Design review of a helical minibinder against a YlbF family regulator

The starting design is a 64-residue minibinder whose two helices lie against a largely helical surface of a YlbF family regulator from Pseudobacteroides. All structures and outcomes here come from computational prediction and assessment of the interface, not from measurement.

Target sequence, possibly one domain of the protein: MDIIDKAKELGNMLKESQQMANLKKAEETLMQDDKGKGFLNDLYMLQQEMSDAMSETTDKSVIEDINNRYSLKQNEVLSYEVTRSYFEAKGNFDKLMKQINDVIMYSLTGQEPCSDDNCSSCGCGCDH

Starting design: SEGARIMLELIEEKTEELMRRAKELEREIRENPERAPELRKELTRVRLMIKSNEELMEFIRAAM

On the binder's first helix, Ala4, Ile6, Met7 and Leu10 cover a target patch around Met54 and Ile63. On its second helix, Arg45, Leu48 and Met49 gather around target Leu78, while Ser52 and Asn53 hydrogen-bond to target Gln74. Each round makes replacements in the incumbent, the best binder so far, and is judged against it.

Round 1 combines M7F and K14N. Binder Met7 rests against target Met50, Met54, Ile63 and Asn67, while Lys14 has no steady partner. The variant is predicted to bind about as strongly, so the incumbent stays. Phe7 reaches target Ala53 and Ile66 but gives up Asn67, and binder Asn14 only grazes target Asn67 and Ser71. The replacements could both be neutral, or they could cancel.

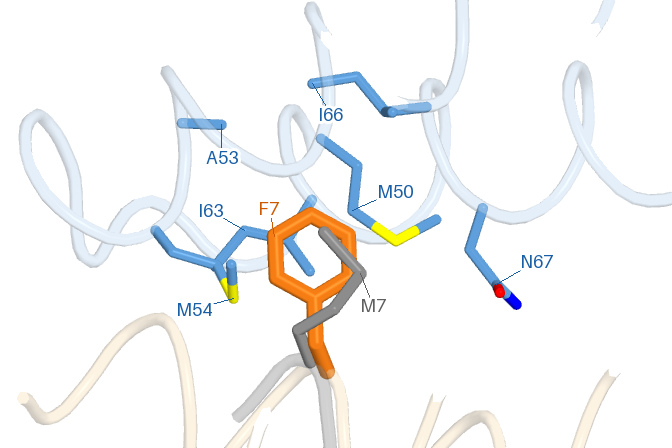
M7F among target Met50, Ala53, Met54, Ile63, Ile66 and Asn67, with the old side chain gray, the new one orange and target residues blue. These views use one predicted model apiece and draw its polar contacts as dashes; some don't hold up in repeat predictions, and the text doesn't count them.

Round 2 tries E54R, at a binder glutamate with no lasting target contact. The replacement is expected to leave the binder just as able to bind, and it is set aside. Arg54 finds no partner either, which may be why reversing the charge matters little, although binder Met49 now meets target Gln74.

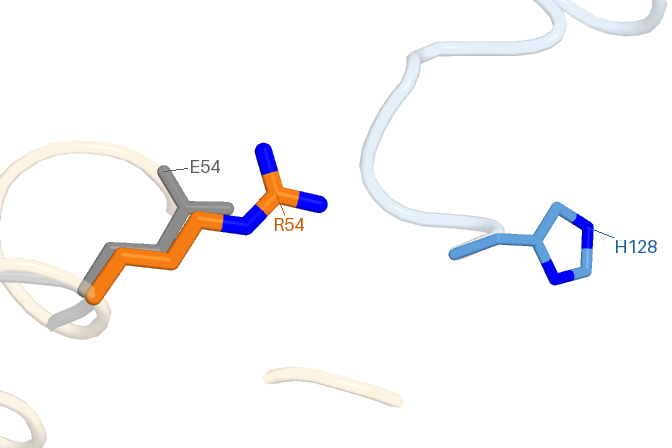
E54R, shown with target His128.

Round 3 takes K14N alone, replacing a lysine with no steady hold on the target. Predicted affinity worsens, and the incumbent stands. Asn14 again brushes target Asn67 and Ser71, so the contacts do not explain the decline. Asparagine suits helices less well than lysine, which might cost something in this background.

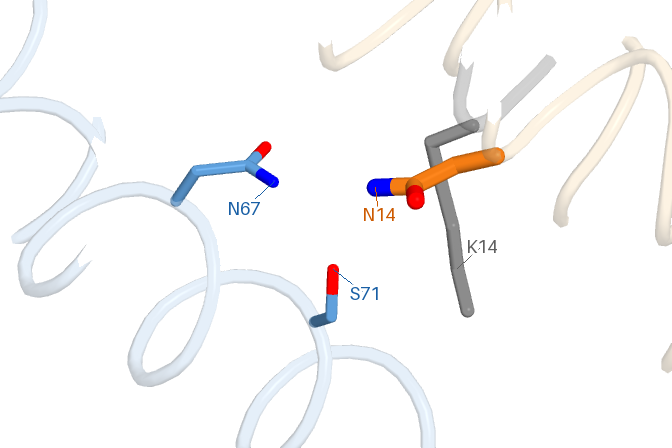
K14N beside target Asn67 and Ser71.

Round 4 pairs M7F with R21E. Binder Met7 touches target Met50, Met54, Ile63 and Asn67, and Arg21 makes no regular contact. Binding is expected to increase, and the variant becomes the incumbent. Phe7 keeps the methionine's partners and adds target Ala53 and Ile66, while binder Glu21 stays unengaged and Leu10 leaves target Ile63. The broad ring plausibly fills this mostly nonpolar patch better. Rounds 1 and 3, which differ only by M7F, support that reading, though a contribution from R21E cannot be excluded.

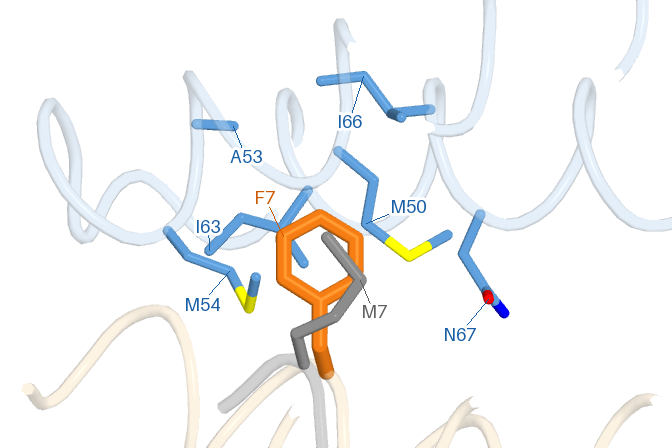
M7F with target Met50, Ala53, Met54, Ile63, Ile66 and Asn67.

Round 5 introduces R45L and E55D. Binder Arg45 hydrogen-bonds to target Asn75 and lies against Leu78, while binder Glu55 sits near the like charge of target Asp94. In the model, the binder holds the target less avidly, and the pair is dropped. Leu45 retains target Leu78 but cannot form the hydrogen bond, Asp55 has no steady contact, and binder Phe59 picks up target Gln47. Losing the bond may outweigh any relief from repulsion.

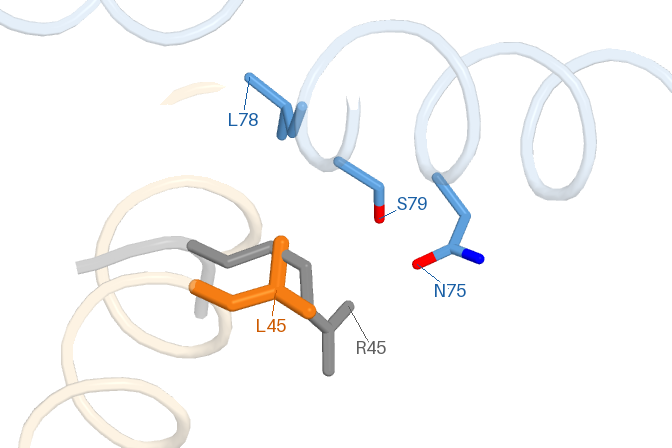
R45L near target Asn75, Leu78 and Ser79.

Round 6 tests A4P and E54Y. Binder Ala4 touches target Met54, and binder Glu54 has no settled partner. The variant keeps its predicted affinity and does not displace the incumbent. Pro4 holds the same contact, and Tyr54 gains none. Proline is probably tolerated because a helix's first turn does not need its backbone amides for helical hydrogen bonds.

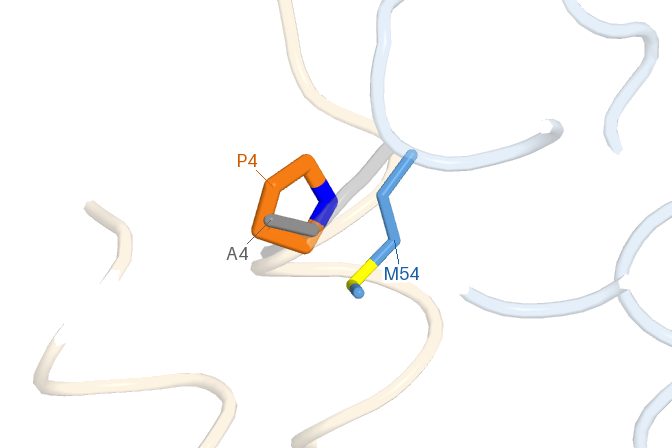
A4P next to target Met54.

Round 7 makes L48F and L56I. Binder Leu48 sits among target Leu78, Phe87 and Glu88, and Leu56 against target Met50 and Tyr70. The variant is predicted to bind far less strongly and is discarded. It cannot be placed reliably on the target, so its contacts are unknown. A bulky ring at 48 or a beta-branched side chain at 56 could spoil the fit, but the two are not separated.

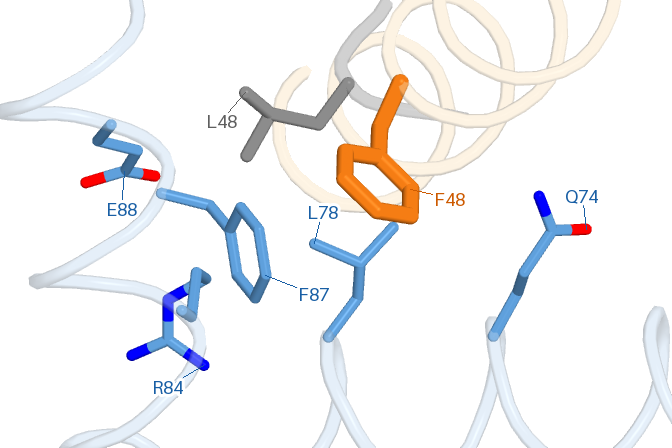
L48F with target Gln74, Leu78, Arg84, Phe87 and Glu88.

Round 8 brings I6M and L56K. Binder Ile6 touches target Ile63, and Leu56 touches target Met50 and Tyr70. The pair is expected to leave the binder about as able to bind, and neither is kept. Met6 adds target Thr58, while Lys56 keeps target Met50 but loses Tyr70. Elsewhere, binder Leu10 regains target Ile63 and binder Thr44 meets target Arg84. Lysine's hydrocarbon stem may partly stand in for leucine.

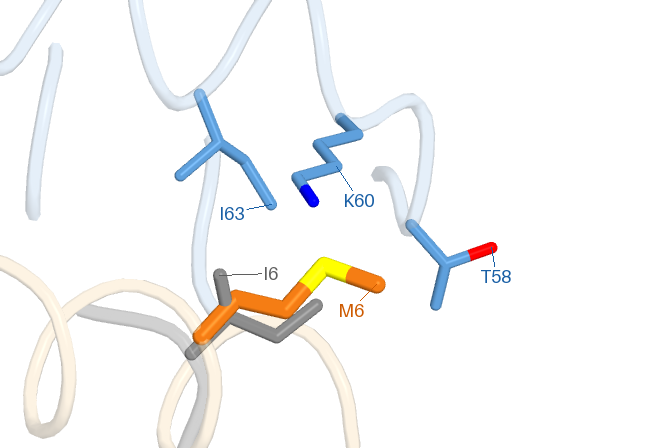
I6M beside target Thr58, Lys60 and Ile63.

Round 9 tries G3P, where the binder's glycine only skims target Met54, Thr57, Thr58 and Ile63. Computed affinity improves, and Pro3 joins the incumbent. Its ring settles against target Ile63. Proline likely supplies nonpolar surface that glycine lacks, and it may also stiffen the start of the helix.

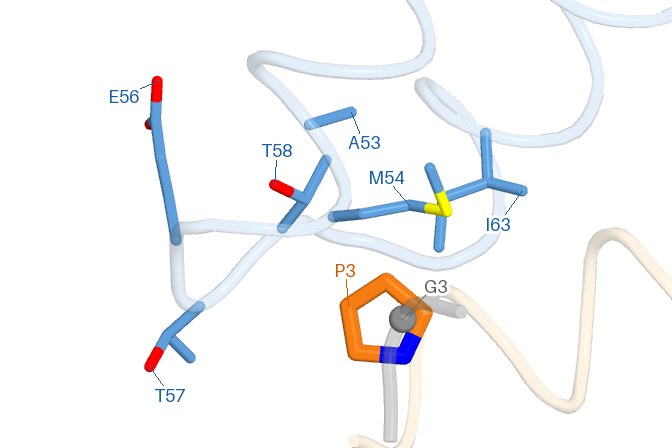
G3P with target Ala53, Met54, Glu56, Thr57, Thr58 and Ile63.

Round 10 makes F7G, at the ring that contacts target Met50, Ala53, Met54, Ile63, Ile66 and Asn67. Binding is expected to fall sharply, so Phe7 stays. Gly7 hardly reaches target Met54 and Ile63, binder Ile6 loses target Ile63, and binder Arg45 loses target Ser79. New contacts from binder Pro3 to target Met54 and binder Ser52 to target Tyr70 do not compensate. Glycine presumably leaves the patch unfilled and loosens the helix.

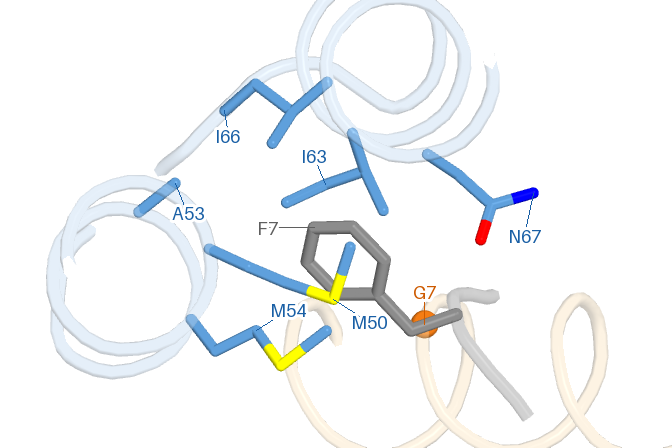
F7G among target Met50, Ala53, Met54, Ile63, Ile66 and Asn67.

Round 11 combines I11V and R40K. Binder Ile11 lightly touches target Asn67, and Arg40 has no stable contact. The modelled binder holds the target much as before, and the incumbent remains. Val11 and Lys40 behave like their predecessors, as might be expected of conservative changes away from the main contacts. Binder Phe59 gains target Ser51 and Met54, and binder Ile60 gains target Met50, without evident benefit.

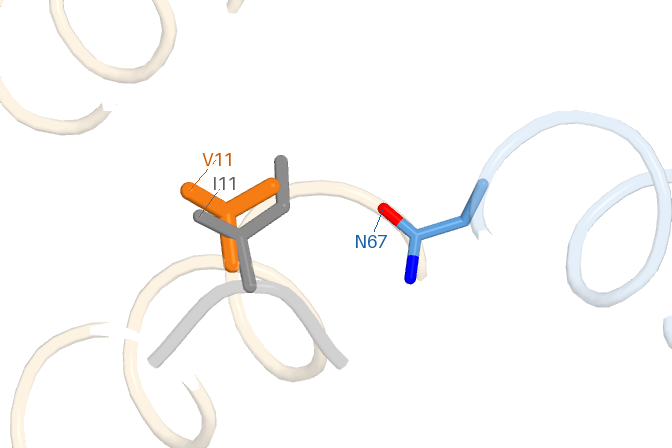
I11V near target Asn67.

Round 12 joins K14N and E54R. In this incumbent, binder Lys14 lies against target Ser71 and hydrogen-bonds to it, while Glu54 remains unpartnered. The variant keeps its computed affinity and is not adopted. Asn14 also bonds to target Ser71, and Arg54 grazes target Ser120. The preserved bond may explain the difference from round 3, though the background and accompanying replacement also differ.

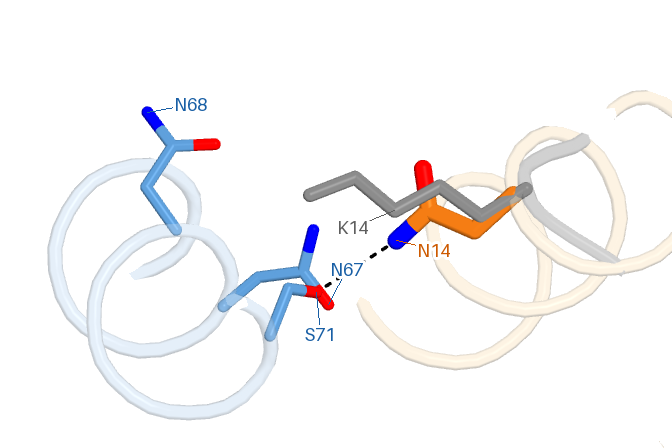
K14N with target Asn67, Asn68 and Ser71.

Round 13 tests A4V and L10K. Binder Ala4 meets target Met54, and Leu10 lies along target Glu64 and Asn67. The variant is predicted to bind much more weakly and is rejected. No dependable bound arrangement emerges, so contacts cannot explain the result. Valine might crowd a tight spot, or lysine might disturb the packing that leucine provides, despite the nearby target glutamate.

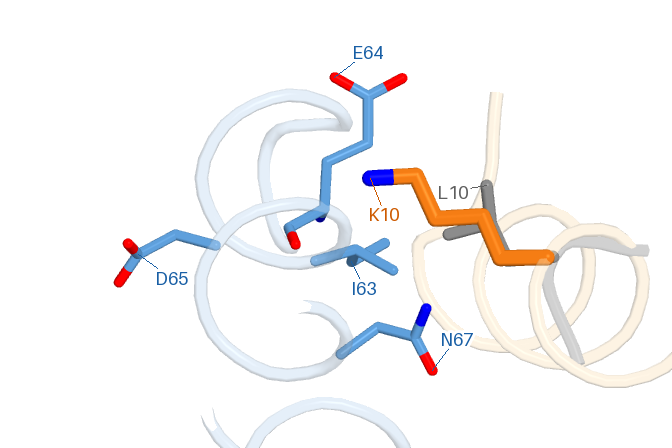
L10K laid onto the incumbent's pose, with target Ile63, Glu64, Asp65 and Asn67.

Round 14 shifts the aromatic ring with I6F and F7I. Binder Ile6 touches target Lys60 and Ile63, and Phe7 spans the target patch from Met50 to Asn67. The exchange is expected to leave the binder far less able to bind, and it is dropped. Phe6 adds target Glu64, but Ile7 retains only target Ile63. A ring at the neighboring position apparently cannot replace the coverage lost at 7.

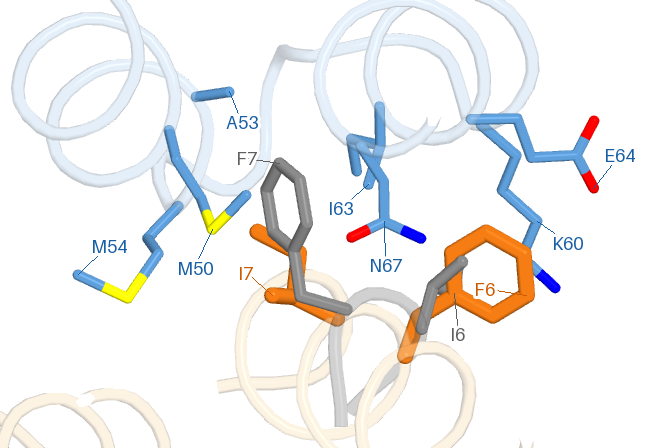
F7I and I6F with target Met50, Ala53, Met54, Lys60, Ile63, Glu64 and Asn67.

Round 15 introduces F7K and R45K. Binder Phe7 occupies the same patch, while Arg45 bonds to target Asn75 and rests on Leu78 and Ser79. Predicted affinity worsens greatly, and the incumbent holds. The model gives no trustworthy placement of this binder. Burying a charge at position 7 is a plausible cause, but the shorter reach of Lys45 could also matter.

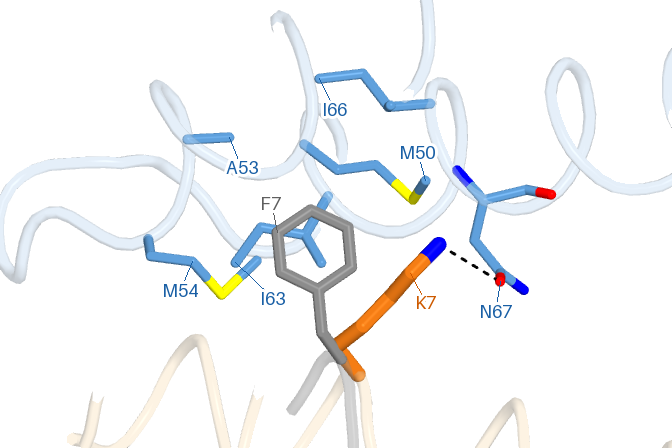
F7K with target Met50, Ala53, Met54, Ile63, Ile66 and Asn67.

Round 16 pairs I11V with L56S. Binder Ile11 skims target Asn67, and Leu56 contacts target Met50 and Tyr70. Binding is expected to decrease, so neither is carried forward. Val11 still skims its neighbor, and binder Phe59 again gains target Ser51 and Met54, but Ser56 loses target Met50 and scarcely reaches Tyr70. Since I11V is tolerated in round 11, the small polar serine is the likelier cause.

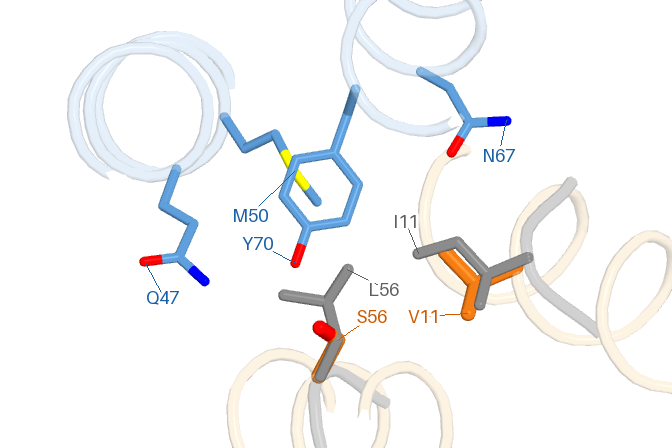
L56S and I11V with target Gln47, Met50, Asn67 and Tyr70.

Round 17 makes L48Y and F59L. Binder Leu48 contacts target Leu78, Phe87 and Glu88, while Phe59 brushes target Gln47, Ser51 and Met54. The binder is predicted to bind less avidly, and the pair is set aside. Tyr48 misses target Phe87, Leu59 has no steady partner, and binder Thr44 loses target Glu88. Together with round 7, this suggests that rings fit poorly at 48, although neither is tested alone.

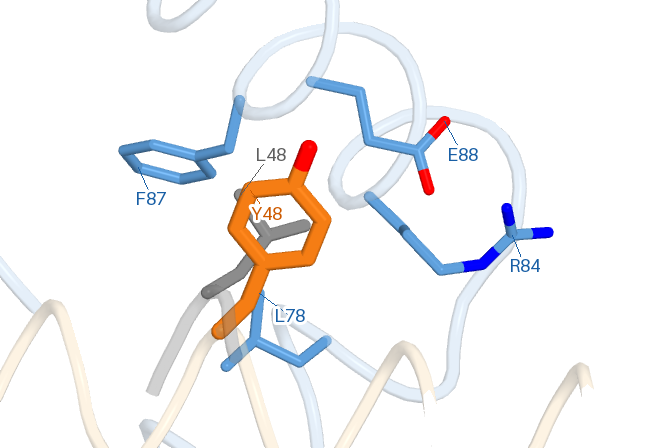
L48Y among target Leu78, Arg84, Phe87 and Glu88.

Round 18 combines S52G and E54R. Binder Ser52 hydrogen-bonds to target Gln74, and Glu54 has no regular contact. The variant gains predicted affinity and becomes the incumbent. Gly52 only grazes target Gln74, which now bonds to the backbone of binder Met49, and Arg54 remains unengaged. Removing the serine side chain may let the glutamine approach the helix more closely. The level result for E54R in round 2 points toward S52G, though only indirectly.

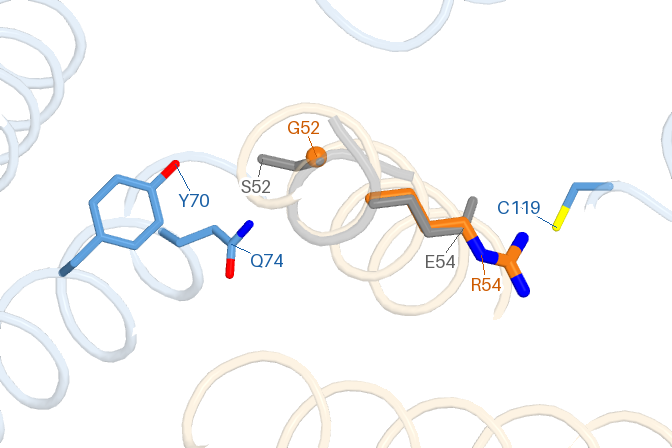
S52G and E54R with target Tyr70, Gln74 and Cys119.

Round 19 tries P3S, at the binder proline resting on target Ile63. The variant is predicted to bind about as strongly, and Pro3 stays. Ser3 instead hydrogen-bonds to the backbone of target Glu56, in a loop, perhaps trading packing for a polar contact of similar value.

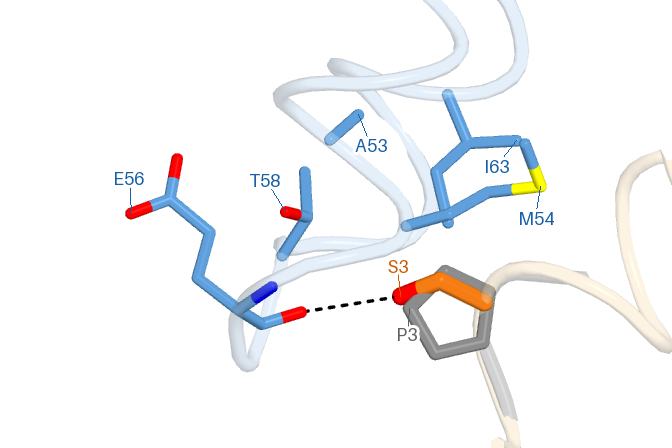
P3S near target Ala53, Met54, Glu56, Thr58 and Ile63.

The best design overall is the round 18 incumbent, carrying G3P, M7F, R21E, S52G and E54R. It is predicted to bind far better than the starting design, and its interface is modelled with confidence.

Final design: SEPARIFLELIEEKTEELMREAKELEREIRENPERAPELRKELTRVRLMIKGNRELMEFIRAAM

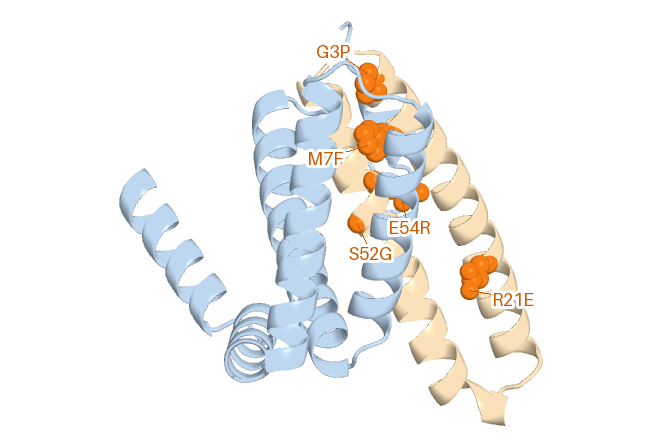
The whole final complex, with the target pale blue, the binder pale orange and side chains that differ from the start as orange spheres.

On the binder's first helix, the predictions favor phenylalanine at position 7, spread across target Met50, Ala53, Met54, Ile63, Ile66 and Asn67. Variants with glycine, isoleucine or lysine there all fare far worse, though only glycine is tested alone. Position 3 does better with proline or serine, each of which engages the target, than with glycine. Ala4 and Leu10 are best not changed together to valine and lysine.

On the second helix, the predictions favor keeping Leu48 against target Leu78 and Phe87, Arg45 within reach of target Asn75, and enough hydrocarbon at position 56 to meet target Met50. Rings at 48, leucine at 45 and serine at 56 look worth avoiding, although that evidence comes from paired replacements. Target Gln74 appears best served by glycine at binder position 52, with hydrogen bonds from binder Asn53 and the Met49 backbone. The salt bridge from binder Lys51 to target Asp94 persists but is untested, and binder positions 21, 40 and 54 offer little direct contact.